User: The target is a PAS domain-containing protein from Azospirillaceae.

Target sequence: MLQQDSDTSRAKLAALYAFWKSRRGDRWLPPWSSFHPEEFKSWMPNLLVVGVEGPGLYRLRLVGTRVVEYDGADHTGRMLHEVVKEPTRPVVLRQFDDCVHGARPMAFRYRTSDFSRTPAAIDKIFLPVTDAAGGVCRVLVCFYLDFRAQESRRRPTIQDYEHEGTTVAYDPEMLLTPGGLGA

Starting binder: MSKKEKKRKKIYKVYQKDKKKYLKDINLDEKEIIFQGYSILQAAAEGKLKKPLSPEIKELVEIYKEEEK

In silico complex, binder last:
């Protein structure tokens, strides 16, 4: 039986959010120093580590191998504004700006207009982490695109989804609540 | 030094050299180089890489596979 992308991807995102929360201690945001690479095995192919260099200035510091497949290229080391094209660029930059300026975890739900595929929403989570001074220095990003048999003829990129759908921001706590996302 | 720290150091040394071959303009810190190493080792262990692996990376993949068991 084909498991729908929304159930499996939501469970993985919920687990990542819970893991990130577990590293807060008494702080609002967990320090980047509290995380170690081997702890991310469950998410690694779908994970991004994005460096914060200022408003609108975000650098791809790690791009998971599945995300490379989604994009069709490995953009590690490049600035996000150089990689994301119009008309998607301002949407994506605002997501990072909101997360970093608000200093809070965020999630975004996207609807794809490609109904020939499974019509489930696509979820993306943004988890900020801090340097020793308490400033947000990295954003951990994770999302899952599920390809079905009907989708085998072309390879969508992240920009296809963010460019096509209505995007709604929500609190990642809703991932931990049964029915929290209107299931 | 713990087992995990020794493994991280070995991964760092191998991937620091590979960084110079492929990622010359990227200013990654040590943790991020180790993240890249784990990402590649995981993909290699799952049979998802098509490119030949260097002997050093092949050795790490075998260690990675044994530790997963």
């Amino acid at each position: 039986m084909l498991q729908q992308d929304s159930d499996t991807s939501r469970a993985k995102l919920a687990a990542l959010y819970a893991f990130w929360k577990s590293r807060r201690g008494d702080r609002w945001l967990p320090p980047w120093s509290s995380f170690h690479p081997e702890e991310f095995k469950s998410w690694m192919p779908n994970l991004l580590v994005v460096g914060v260099e200022g408003p609108g200035l975000y650098r791809l510091r790690l791009v998971g191998t599945r995300v490379v497949e989604y994009d069709g290229a490995d953009h590690t080391g490049r600035m996000l504004h150089e990689v994301v094209k119009e008309p998607t660029r301002p949407v994506v930059l605002r997501q990072f700006d909101d997360c970093v300026h608000g200093a809070r975890p965020m999630a975004f739900r996207y609807r794809t207009s490609d109904f020939s595929r499974t019509p489930a929403a696509i979820d993306k989570i943004f988890l900020p982490v801090t340097d020793a001074a308490g400033g947000v220095c990295r954003v951990l990003v994770c999302f899952y695109l599920d390809f079905r048999a009907q989708e085998s003829r072309r390879r969508p990129t992240i920009q296809d989804y963010e460019h096509e759908g209505t995007t709604v921001a929500y609190d990642p706590e809703m991932l931990l609540t049964p029915g929290g996302l209107g299931a | 030094m713990s087992k995990k720290e020794k493994k991280r150091k070995k991964i760092y040394k191998v991937y620091q050299k590979d960084k110079k071959k492929y990622l010359k303009d990227i200013n990654l810190d040590e943790k991020e180089i180790i993240f890249q190493g784990y990402s590649i080792l995981q993909a290699a262990a799952e049979g998802k890489l098509k490119k030949p692996l260097s002997p050093e990376i092949k050795e790490l993949v075998e260690i990675y596979k044994e530790e997963e068991k």

Advisor: However plausible they look, all the structures and binding effects here are computed predictions, not measurements.

User: The first design edits the binder with L28E and Q42W. Its loop residue L28 rests against the target's R61, and Q42, in helix 2, hydrogen-bonds to the target's K41 backbone. Does the pair reduce predicted affinity?

Advisor: Yes, sharply. No reliable binding pose emerges. Losing leucine's packing or replacing a hydrogen bond with a bulky ring could be responsible, but this design cannot separate them. The starting binder remains the template for further edits.

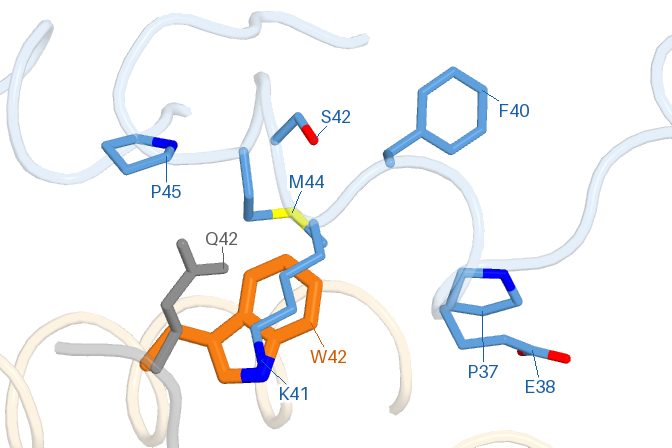
Q42W near the target's K41, M44 and P45, with the old side chain gray, the new one orange and target residues blue. In every panel, a dashed line is a polar contact in that particular model; only those that persist from model to model count as bonds in the text.

User: The binder's Q36, in helix 2, touches the target's L62, and Y64, in helix 3, lies against the target's K41. If a Q36S and Y64W variant were made, would it lose grip?

Advisor: Yes, its predicted grip would loosen greatly, with no dependable placement on the target. Serine may be too short to reach L62, or tryptophan too large beside K41. Neither edit is kept.

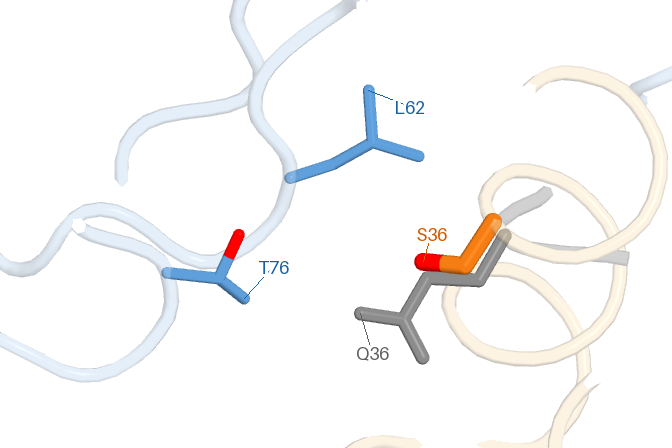
Q36S with the target's L62 and T76.

User: True or false: L28E alone, replacing the leucine against the target's R61, would cost the binder some binding.

Advisor: True, much of the predicted binding is lost, and the pose again becomes uncertain. Glutamate might seem a natural partner for arginine, but the binder already has acidic D29 and E32 nearby. This spot probably needs nonpolar packing more than another negative charge.

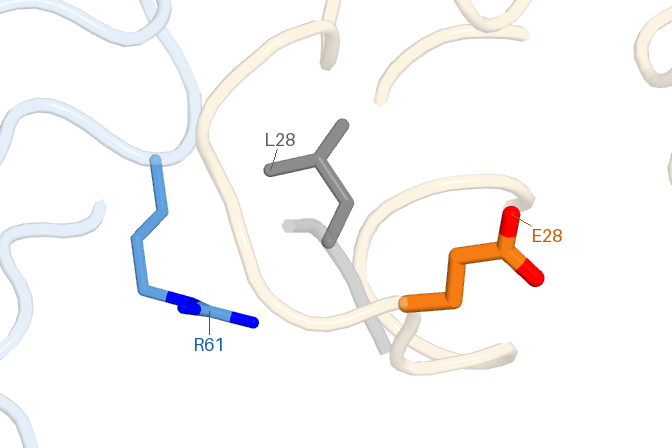
L28E beside the target's R61.

User: The binder's F35, in helix 2, nestles among the target's W32, P37, F40, M44 and L62. Does F35Y weaken binding?

Advisor: Yes, the predicted loss is large, and no convincing complex forms. Tyrosine adds only a hydroxyl, but burying that polar group in a greasy patch is likely to be costly.

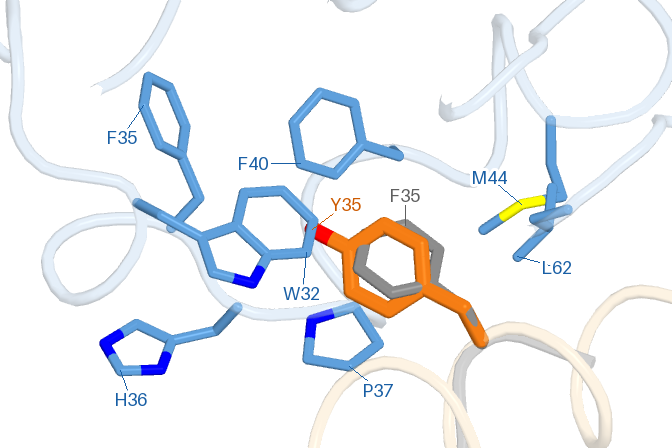
F35Y among the target's W32, P37, F40, M44 and L62.

User: Consider F35Y, in that same patch, together with S39N, which replaces a helix 2 serine touching the target's M44. Does this raise, lower or preserve binding?

Advisor: It lowers predicted binding, though less than F35Y alone. The binder's Y35 sits against the target's W32, H36, P37, F40 and L62, and N39 hydrogen-bonds to the target's V63 backbone. Neither touches M44, and the binder's Q42 loses its bond to K41. The new bond may partly offset the hydroxyl's cost, but the template stays unchanged.

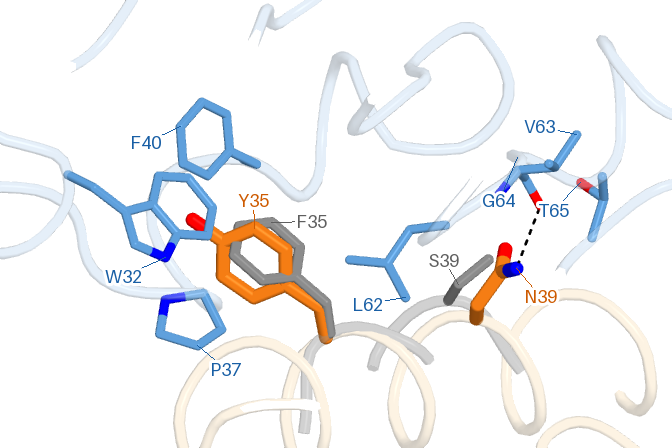
F35Y and S39N with the target's W32, P37, F40, L62 and V63.

User: The binder's loop residue N27 makes a backbone hydrogen bond to the target's R61, and A43, in helix 2, touches the target's T65. If the template acquires N27L and A43V, which direction would binding move?

Advisor: Steeply downward, by prediction, leaving no trustworthy pose. Leucine could alter the loop's shape, or branched valine could crowd T65. Either edit might be responsible.

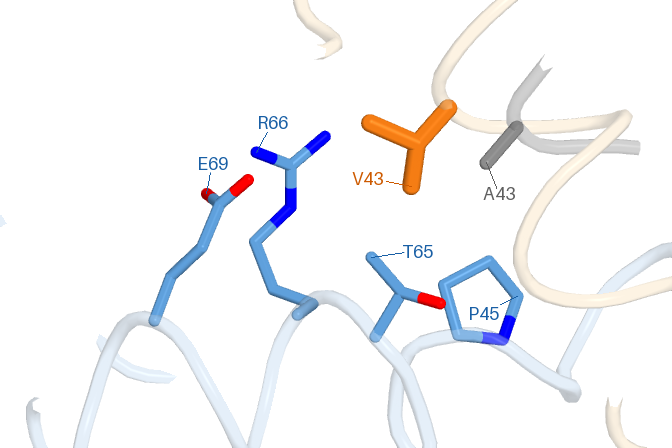
A43V near the target's P45, T65, R66 and E69.

User: The binder's K31, in helix 2, hydrogen-bonds to the backbone of the target's W32 and F35 and leans on W32 and P37. Does K31R reduce affinity?

Advisor: No, it raises predicted affinity. R31 keeps the bond to the target's F35 and lies against W32 and S33, while the binder's Q36 gains a bond to the target's R61 backbone. Arginine's broad, flat tip may suit this edge of the site better than lysine's compact amine. K31R joins the template.

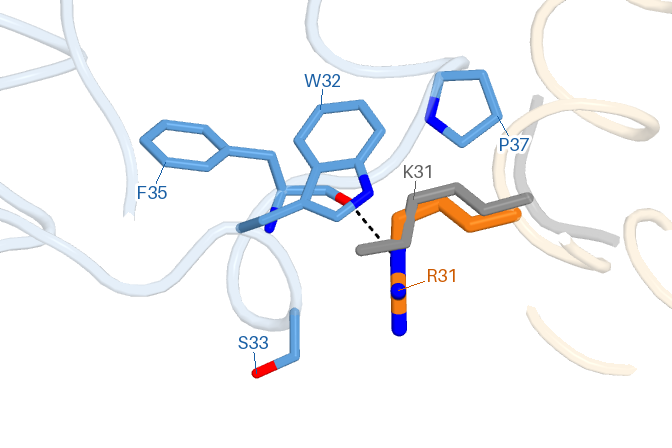
K31R with the target's W32, S33, F35 and P37.

User: The binder's I26 sits in a loop against the target's G77. If the I26T variant were made, would it lose grip?

Advisor: No, its grip is predicted to tighten. T26 and the binder's L28 both meet the target's T76. The binder's Y22 gains a hydrogen bond to the target's D74, and R31 gains one to the W32 backbone, although Q36's recent bond and some packing on W32 and M44 disappear. A smaller, more polar residue may let the loop settle better. I26T is carried forward.

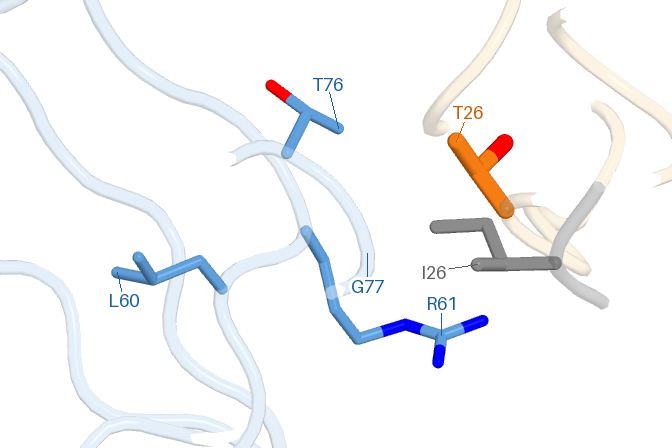
I26T near the target's R61, T76 and G77.

User: True or false: S39N alone, replacing the serine against the target's M44, would cost this template some binding.

Advisor: True, the predicted loss is large. N39 bonds to the target's V63 backbone, and the binder's D29 to the target's W32, but the loop region gives up its Y22, T26 and L28 contacts with the target's D74 and T76. The longer side chain may shift how the binder sits, so extra hydrogen bonds need not mean a net gain.

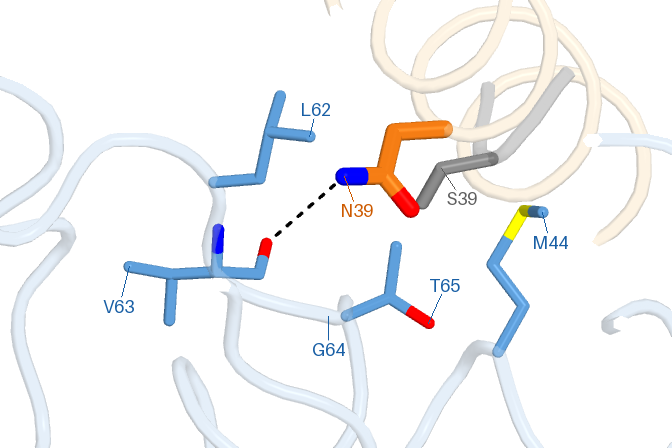
S39N with the target's M44, L62, V63 and T65.

User: The binder's R31 bonds to the backbone of the target's W32 and F35 and touches S33, while S39 contacts the target's M44. Does R31K with S39N weaken binding?

Advisor: Yes, predicted binding falls a long way. K31 keeps those backbone bonds but trades S33 for packing on the target's W32, F35 and P37. N39 bonds to the backbone of the target's V63 and T65, while the binder's Y22 and L28 lose D74 and T76. Restoring lysine evidently does not rescue S39N, and both edits are dropped.

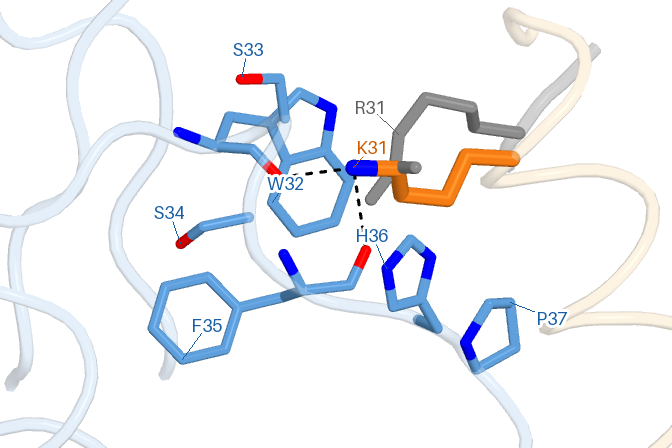
R31K beside the target's W32, S33, F35 and P37.

User: Consider E32W. The binder's E32, in helix 2, lies along the target's R61 and forms salt bridges with R61 and R138. Does the edit raise, lower or preserve binding?

Advisor: It lowers predicted binding drastically, and the binder finds no settled position. Tryptophan removes the charge that pairs with these arginines and adds considerable bulk, either of which could disrupt the fit.

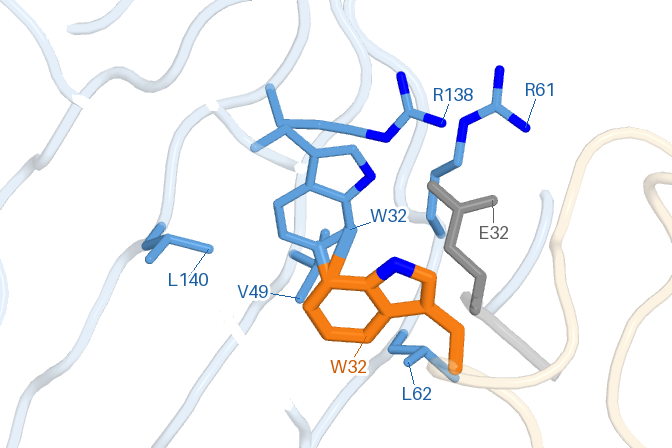
E32W near the target's W32, R61, L62 and R138.

User: The binder's K50 is in a loop and has no lasting contact with the target. If the template acquires K50G, which direction would binding move?

Advisor: Far downward, most likely, as the prediction no longer gives a credible pose. Contacts do not explain this. Glycine may make the loop too flexible to hold the neighboring helices in place.

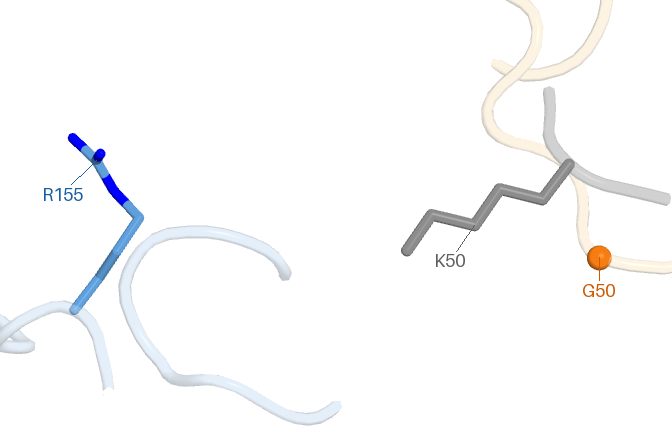
K50G with the target's R155.

User: Do R31K and A43S together reduce affinity? The binder's R31 holds the target's W32 and F35 backbone and touches S33, and A43 rests on the target's T65.

Advisor: Yes, predicted affinity drops substantially. K31 keeps the backbone bonds but leaves S33, and S43 only grazes T65. The binder's Y22, T26 and L28 lose the target's D74 and T76, while its K24 and D25 reach D74 and G77. Both edits may loosen the fit, though their shares are unclear.

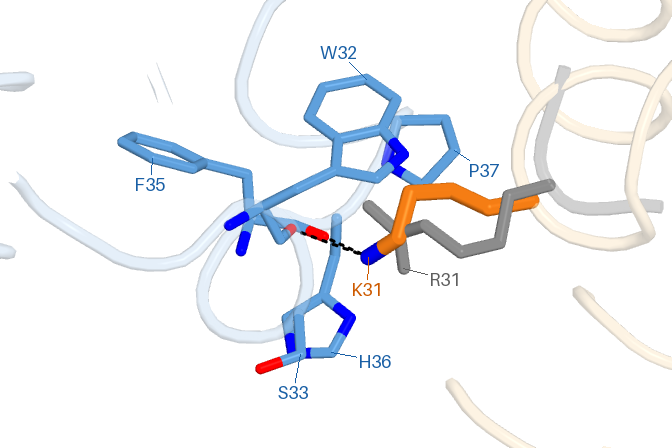
R31K with the target's W32, S33, F35, H36 and P37.

User: The binder's Q16, in helix 1, makes no consistent target contact, and S39 touches the target's M44. If a Q16N and S39N variant were made, would it lose grip?

Advisor: No, its predicted grip would tighten. N39 now touches M44 while also bonding to the target's V63 backbone. The binder's K24 and D25 take over from T26 and L28 at the target's T76, Y22 loses its bond, and D25 forms a salt bridge with the target's R61. Since S39N alone fares badly on the same template, the gain appears to depend on Q16N. N16 has no steady target contact either, so any influence is probably indirect. Both edits enter the template.

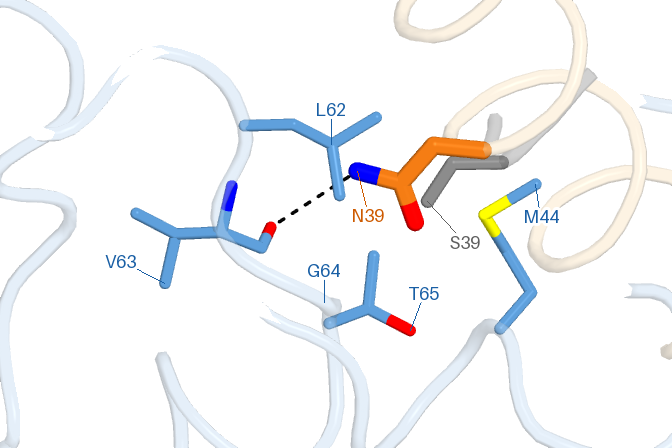
S39N among the target's M44, L62, V63 and T65.

User: The binder's R31 now bonds to the target's W32 and F35 backbone and lies against W32 and S33. True or false: R31K alone would cost some binding.

Advisor: True, a great deal of predicted binding is lost. K31 keeps the backbone bonds but exchanges S33 for P37, and the binder's K24 and D25 come away from the target's T76. As the bonds survive, arginine's advantage probably lies in its shape and how it seats the binder. R31 stays.

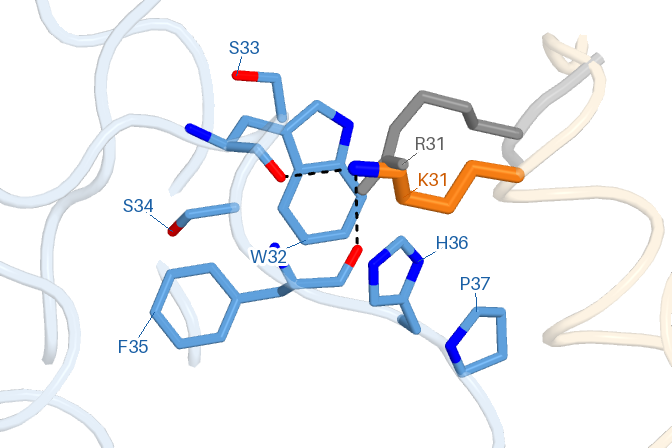
R31K near the target's W32, S33, F35 and P37.

User: Which design is best overall, and what does this target want?

Advisor: The best carries Q16N, I26T, K31R and S39N, and is predicted to bind far better than the start, with a confidently modelled interface.

Final binder: MSKKEKKRKKIYKVYNKDKKKYLKDTNLDEREIIFQGYNILQAAAEGKLKKPLSPEIKELVEIYKEEEK

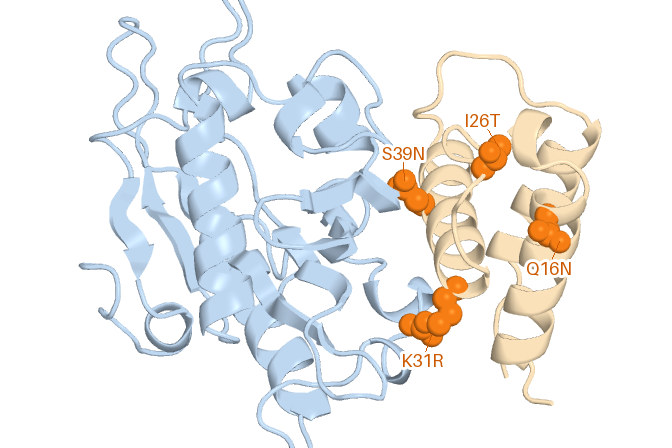
The final complex, with the target pale blue, the binder pale orange and side chains that differ from the start as orange spheres.

The predictions favor an interface built on the binder's helix 2 and the loop before it. Binder position 35 suits phenylalanine, nonpolar against the target's W32, P37 and F40. Position 31 suits arginine, reaching the target's backbone around W32 to F35. Position 32 suits glutamate, facing the target's R61 and R138, with binder D25 and D29 adding salt bridges. Position 28 suits leucine against R61, and position 26 does better with threonine than isoleucine. Asparagine at 39, bonding to the target's V63 backbone, is favored only alongside N16.

The binder's R8, I34 and Y38 also meet the target around H36 to E38, but are untested. Edits to binder Q42 and A43 appear only in losing pairs, so their needs remain uncertain.

The predictions argue against glutamate at binder position 28, lysine at 31, tryptophan at 32, tyrosine at 35 and glycine at 50, even though that last position has no steady contact with the target.